Researcher: A phenylalanine on an edge strand marks this site on ZapC, a cell division protein from Alteromonadaceae.

The target sequence is MLLPSGHWKWYIDKQSHFLMIELNAGLSFQTAFVDSQLQVIPENLYFEILHSQCFIESLEAVNQSNVPFEQSVKTQIALNATAAKCFHKPVIHKSWLYEKHPSCLVGPEQQLAWLSCNQESYLVLTLQQQGSLALCLNLSEDFKTADNKIHKQFSLINVHSDRLVSLEQINDDPIEQSNEHIN

The starting minibinder is SNDPNYATIIIPQRGDGEEGLSDNPWSNGIDPILYVKKDSDPDDVRAVFERMLTPKQVDLAMRQFRRQL

Computed backbone of the complex, before any changes:
Amino acid sequence: MLLPSGHWKWYIDKQSHFLMIELNAGLSFQTAFVDSQLQVIPENLYFEILHSQCFIESLEAVNQSNVPFEQSVKTQIALNATAAKCFHKPVIHKSWLYEKHPSCLVGPEQQLAWLSCNQESYLVLTLQQQGSLALCLNLSEDFKTADNKIHKQFSLINVHSDRLVSLEQINDDPIEQSNEHIN
Amino acid sequence: SNDPNYATIIIPQRGDGEEGLSDNPWSNGIDPILYVKKDSDPDDVRAVFERMLTPKQVDLAMRQFRRQL
């Protein structure tokens, strides 16, 4: 399993404009985000403790799920979740595109949840919550919403938390979790 | 992708035309893209791949790396 290191560093590829992570042994990973989507990042910024913490928490959320991710997908999720949480510009919420679930609330950050639209459900990882809004990383393949926008895998979706159903919630007892997270 | 000092490694999430893939939709996601400095030690490169990838993916990644040297 890949472990984060303080020697990892962030940089913007000057040709492709993607945010890159230089790992060990001369390897670099290309994140899903280009510089126009991101806050300004210092040149050759080394991984900070908070970046490593986000990576580990994202990886743990994925590993504790019953979703049978392959190891390479888990790595992509954790690296992209860290990039997004740490550097992504604000995303305008679009809650109206998704089904409401008033009795089903998502708990703390860094958990897997379902978003539903067009009679299908899509898996996301919550990255942070600000009030009733949750910023989510799309873990599903590309999907299209009613506004004709395509949400690529690893793109960000910002919605009110009442659009999310936690993977830990089963159809038998959704109310118990909603009582713990009063909005 | 056009830097002559780097090999571009694209990790296949599925085998081409393979049947019996898990019903796991996450195996069909975007193929990760890695860049590797061509002067890197192949043994060190393989060790990092082994921490990130499945054994089959490691073999494919190392083949791509060596082919570009």
């Amino acid at each position: 399993m890949l472990l984060p290191s303080g020697h990892w560093k962030w940089y913007i590829d000057k040709q492709s404009h993607f945010l890159m992570i230089e790992l060990n042994a001369g390897l670099s990973f290309q994140t899903a985000f280009v510089d126009s989507q991101l806050q300004v990042i210092p040149e050759n910024l080394y991984f900070e403790i908070l970046h490593s913490q986000c990576f580990i928490e994202s990886l743990e959320a994925v590993n504790q799920s019953n979703v049978p991710f392959e190891q390479s997908v888990k790595t992509q999720i954790a690296l992209n979740a860290t990039a997004a949480k740490c550097f992504h510009k604000p995303v305008i919420h679009k809650s109206w595109l998704y089904e409401k679930h008033p009795s089903c609330l998502v708990g703390p950050e860094q958990q897997l949840a379902w978003l539903s639209c067009n009679q299908e459900s899509y898996l996301v990882l919550t990255l942070q919550q600000q009030g009733s809004l949750a910023l989510c990383l799309n873990l599903s393949e590309d999907f299209k919403t009613a506004d004709n926008k395509i949400h690529k895998q690893f793109s960000l979706i910002n919605v009110h938390s009442d659009r999310l159903v936690s993977l830990e919630q089963i159809n038998d007892d959704p109310i118990e979790q909603s009582n713990e997270h009063i909005n | 992708s056009n830097d002559p000092n780097y090999a571009t490694i694209i990790i296949p999430q599925r085998g081409d035309g393979e049947e019996g893939l898990s019903d796991n939709p996450w195996s069909n996601g975007i193929d990760p893209i890695l860049y590797v400095k061509k002067d890197s030690d192949p043994d060190d490169v393989r060790a990092v791949f082994e921490r990130m990838l499945t054994p089959k993916q490691v073999d494919l990644a190392m083949r791509q790396f060596r082919r570009q040297l």

How do they meet?

Modeller: Binder residues 33 to 37 pair with the target strand carrying that residue, Phe29, while a binder helix and loops make flanking contacts. Every structure and outcome here comes from computation, with no affinity measured.

Researcher: The first trial makes binder substitutions p.Leu34Gln, p.Ser40Gln and p.Glu50Asp. Leu34 rests on target Phe29, Ser40 hydrogen-bonds to target Ala25's backbone, and Glu50 grazes target Gln71. What is the expected outcome?

Modeller: Probably much diminished binding, so the start remains the running best. No reliable pose emerges. Polar glutamine may suit Phe29 poorly, but the substitutions aren't separated.

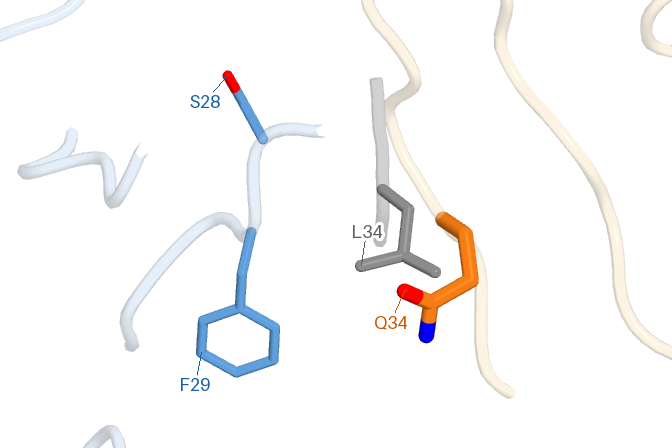
p.Leu34Gln overlaid on the earlier pose near target Ser28 and Phe29, with the old side chain gray, the new orange and target residues blue. In every panel, a dashed line is a polar contact in that particular model; the text follows the consensus of the predictions, so the two can differ.

Researcher: Next come p.Asn28His, p.Val36Trp, p.Arg51Asp and p.Met52Val. Asn28 brushes target Glu141, Val36 contacts target Leu27, Arg51 target Leu2 and Gln71, and Met52 target Leu2, Leu23, Ser72 and Thr75. True or false: binding changes very little.

Modeller: False; predicted binding deteriorates sharply, and the variant is dropped. Its placement is uncertain. Tryptophan might crowd the strand, or valine fall short of methionine's hydrophobic partners.

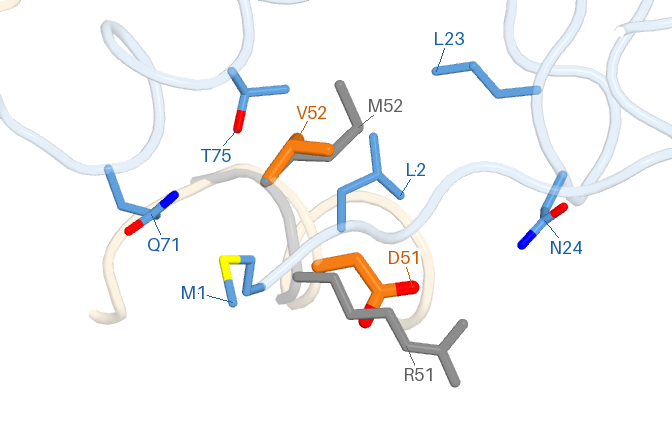
p.Met52Val and p.Arg51Asp near target Leu2, Leu23, Gln71 and Thr75.

Researcher: Binder Leu53 lies against target Ser72. Is p.Leu53Phe favourable?

Modeller: Yes, it is predicted to be favourable and becomes the running best. Phenylalanine still meets Ser72, while binder Gln57 loses its hydrogen bond there. These contacts don't explain the gain.

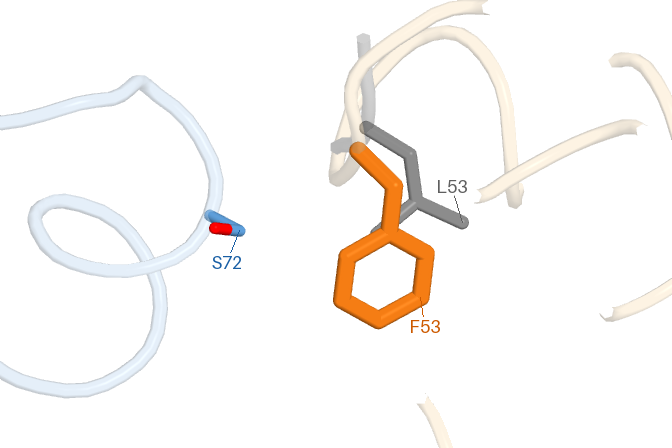
p.Leu53Phe beside target Ser72.

Researcher: Binder Asn28 now hydrogen-bonds to target Glu141. How would p.Asn28Ile change the interaction?

Modeller: It would weaken it greatly, by prediction, so asparagine stays. Isoleucine contacts target Ile182 instead. The lost bond may contribute, or a side chain branched near the backbone may suit this loop poorly.

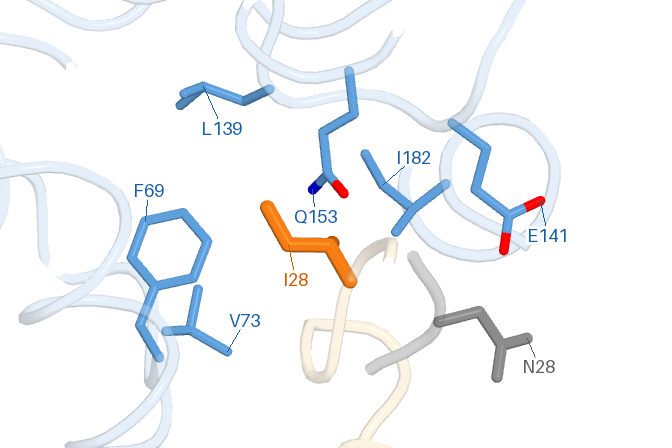
p.Asn28Ile with target Glu141, Gln153 and Ile182.

Researcher: What is expected of p.Ser1His, p.Pro32Val, p.Leu34Val and p.Thr54Tyr? Ser1 skims target Asp13 and Gln15, Pro32 contacts target Gln76, Leu34 target Phe29, and Thr54 grazes target Glu70.

Modeller: Probably diminished binding; none is kept. His1 bonds to target Asp13, Val32 adds target Phe29, and Tyr54 stays peripheral. Val34 trades Phe29 for target Leu27, so it may be too short to cover the ring.

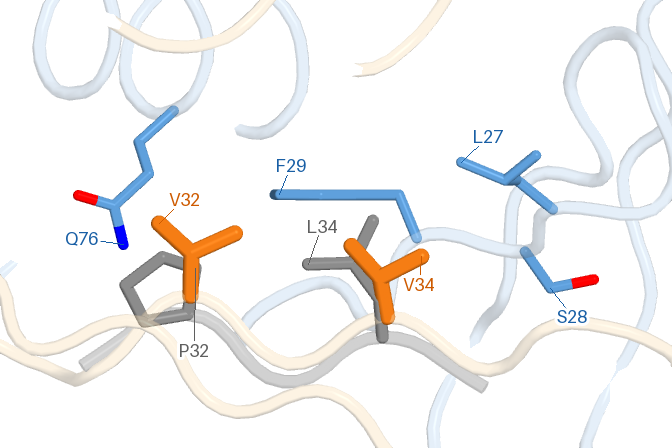
p.Leu34Val and p.Pro32Val near target Leu27, Phe29 and Gln76.

Researcher: Take p.Trp26Tyr, p.Asn28Arg and p.Leu34Phe. Trp26 covers target Val67, Pro68, Phe69, Trp114 and Leu123; Asn28 bonds to target Glu141, and Leu34 meets target Phe29. True or false: binding hardly changes.

Modeller: False; predicted binding improves, giving a new running best. Tyr26 keeps target residues 67 to 69, Arg28 lies against Glu141, and Phe34 covers target Ser28 and Phe29. Complementary charge and aromatic packing could both help, though neither is isolated.

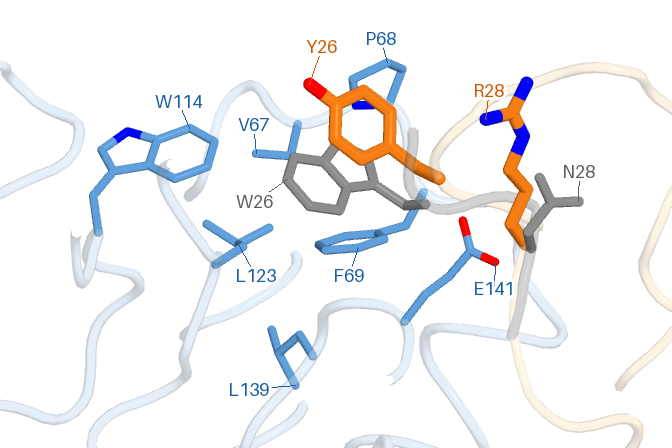
p.Trp26Tyr and p.Asn28Arg near target Val67, Pro68, Phe69 and Glu141.

Researcher: Are p.Ile30Gln, p.Pro32Ile, p.Arg51Glu and p.Phe53Leu favourable together? Ile30 contacts target Gln153, Pro32 target Gln76, Arg51 target Leu2 and Gln71, and Phe53 target Ser72.

Modeller: Yes, the prediction is favourable, and all four carry forward. Gln30 adds hydrogen bonds to target Gln76 and Gln153 and meets target Phe154. Ile32 adds target Phe29 and Ser72, and Glu51 bonds to target Met1's backbone. Leu53 makes little contact, but binder Gln57 regains its Ser72 bond. The broader interface plausibly explains the combined gain.

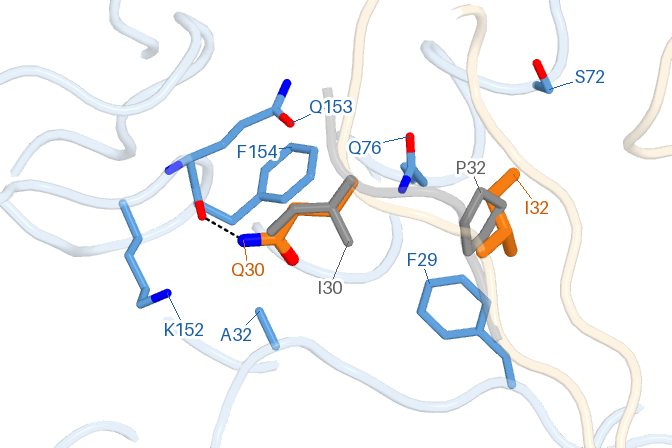
p.Ile30Gln and p.Pro32Ile among target Phe29, Gln76, Gln153 and Phe154.

Researcher: How would p.Leu21Phe, p.Gln30Trp and p.Gln57Tyr change things? Leu21 has no lasting contact, Gln30 engages target Gln76, Gln153 and Phe154, and Gln57 bonds to target Ser72.

Modeller: They would weaken modelled binding, so they are discarded. Phe21 stays uninvolved, and Trp30 swaps Phe154 for target Asp142 and Lys152. Binder Gln13, Met52 and position 57 lose their bonds to Ser72, while binder Thr54 gains some. That rearrangement may be the cost.

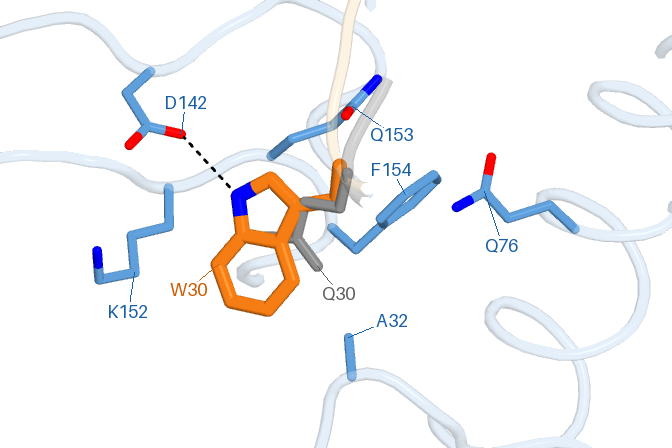
p.Gln30Trp near target Asp142, Lys152, Gln153 and Phe154.

Researcher: What is expected of p.Gln13Leu, p.Arg28Leu, p.Gln30Arg and p.Thr54Ile? Gln13 bonds to target Ser72 and Gln76, Arg28 forms a salt bridge with target Glu141, Gln30 engages target Gln76, Gln153 and Phe154, and Thr54 brushes target Glu70.

Modeller: Probably unchanged binding; the running best stands. Leu13 and Leu28 lose the polar links, Arg30 keeps its backbone bonds, and Ile54 settles against Glu70. The salt bridge seems dispensable here, so a lost Glu141 bond may not fully explain isoleucine's earlier effect.

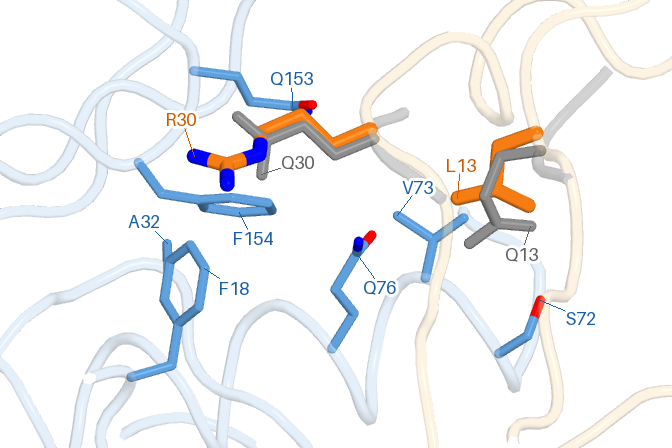
p.Gln30Arg and p.Gln13Leu near target Ser72, Gln76, Gln153 and Phe154.

Researcher: Consider p.Ser1Asn, p.Tyr26Lys and p.Phe49Leu. Ser1 skims target Asp13 and Gln15, Tyr26 covers target residues 67 to 69 and Leu123, and Phe49 contacts target Leu27. True or false: binding changes very little.

Modeller: True, as predicted, and nothing is adopted. Asn1 stays marginal, Leu49 keeps Leu27, and Lys26 finds no stable partner. The aromatic contact at position 26 appears optional.

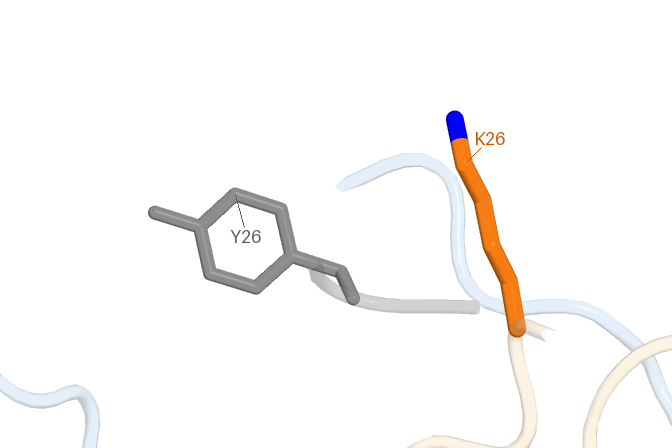
p.Tyr26Lys with the old binder overlaid on the new pose and no target residue near enough to draw.

Researcher: Are p.Ser1Asp, p.Phe34Arg, p.Asp44Ala and p.Met52Phe favourable? Ser1 grazes target Asp13 and Gln15, and Asp44 target Ala25. Phe34 covers target Leu27 and Phe29, while Met52 contacts target Leu2, Leu23, Leu27, Ser72 and Thr75.

Modeller: No, they are predicted to be strongly unfavourable and are left behind. No dependable pose results. Arginine may put charge on a hydrophobic patch, and a rigid ring may not fit where flexible methionine does.

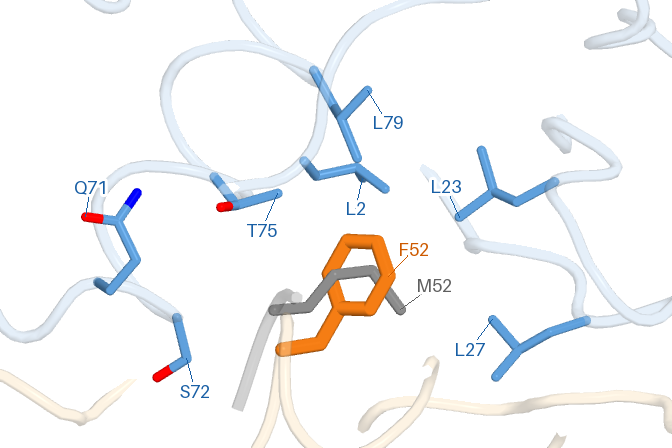
p.Met52Phe among target Leu2, Leu23, Leu27 and Thr75.

Researcher: Binder Ser27 rests against target Glu70. How would p.Ser27Ala change the interaction?

Modeller: It likely wouldn't change predicted binding, so serine stays. Alanine only brushes target Glu70 and Val73, suggesting the hydroxyl adds little.

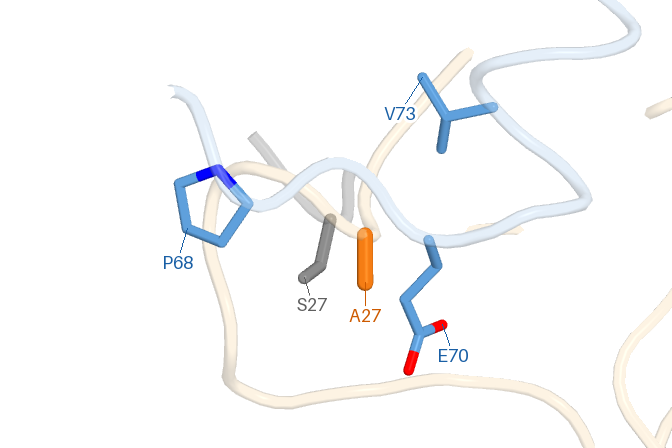
p.Ser27Ala near target Pro68, Glu70 and Val73.

Researcher: What is expected of p.Tyr26Leu, p.Ile32Val, p.Lys37Ala and p.Val48Thr? Tyr26 covers target residues 67 to 69 and Leu123, Ile32 contacts target Phe29, Ser72 and Gln76, Lys37 target Gly26, and Val48 target Asn24 and Leu27.

Modeller: Probably much diminished binding; the running best holds. Leu26 scarcely reaches target Phe69, Val32 loses Ser72, Ala37 keeps only its backbone bond, and Thr48 brings a hydroxyl beside Leu27. Since lysine is tolerated at 26, thinner packing at the other positions may matter more.

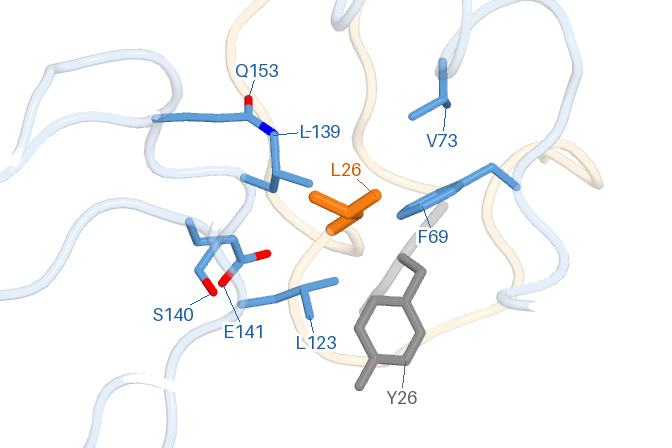
p.Tyr26Leu near target Phe69, Leu123 and Glu141.

Researcher: Now p.Gln13Met, p.Arg14Tyr, p.Tyr26Asp and p.Gln30Met. Gln13 bonds to target Ser72 and Gln76, Arg14 has no regular partner, Tyr26 covers the same patch, and Gln30 engages target Gln76, Gln153 and Phe154. True or false: binding barely changes.

Modeller: True in the prediction, so none carries forward. Met13 lies against Gln76, while Tyr14 and Asp26 make no lasting contact. Met30 meets target Ala32 and Phe154 and keeps its backbone bonds, which may explain the tolerance there.

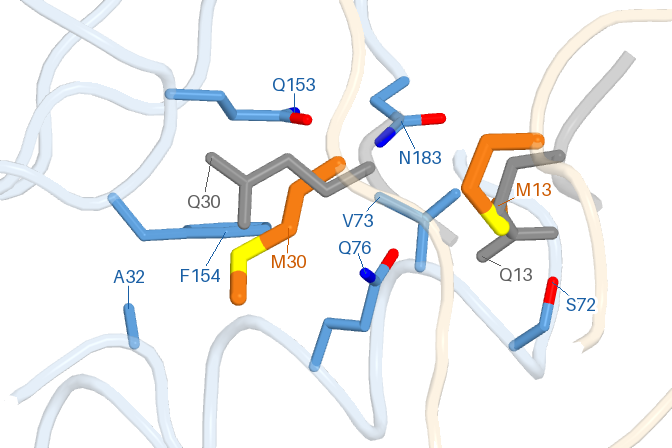
p.Gln30Met and p.Gln13Met near target Ala32, Gln76, Gln153 and Phe154.

Researcher: With binder Ser27 still against target Glu70, is p.Ser27Lys favourable?

Modeller: Neutral for predicted binding, and it isn't kept. Despite its opposite charge, lysine forms no stable contact with Glu70, perhaps because it favours solvent.

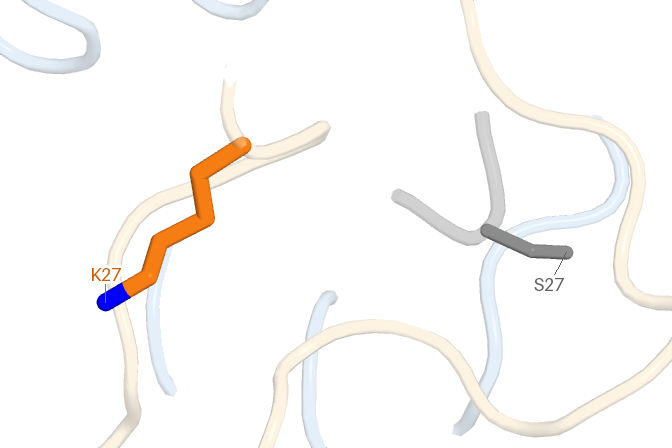
p.Ser27Lys with the old binder overlaid on the new pose and no target residue within drawing range.

Researcher: Which design is best overall?

Modeller: The seventh trial's, with a confidently modelled interface and far better predicted binding than the start.

Its sequence is SNDPNYATIIIPQRGDGEEGLSDNPYSRGQDIIFYVKKDSDPDDVRAVFEEMLTPKQVDLAMRQFRRQL

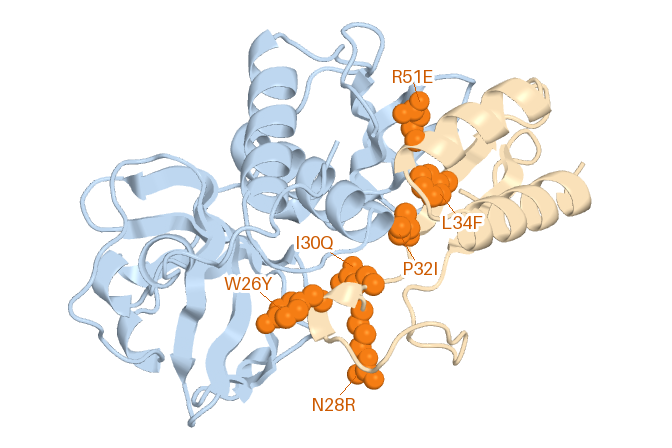
The final complex, with the target pale blue, the binder pale orange and side chains differing from the start as orange spheres.

Researcher: What does this target want from a binder?

Modeller: The predictions favour a strand at binder positions 33 to 37, paired with target Gly26, Ser28 and Gln30. Hydrophobic Ile32, Phe34, Val36, Val48 and Leu49 or Phe49 cover target Leu27 and Phe29, and flexible Met52 reaches target Leu2 and Leu23. Binder Gln30, Glu51 and Gln57 supply flanking hydrogen bonds, while positions 13, 26 and 27 appear permissive.

The predictions disfavour isoleucine at binder position 28. They also argue against small or polar residues at 34 and valine or phenylalanine at 52, although those appear only alongside other substitutions.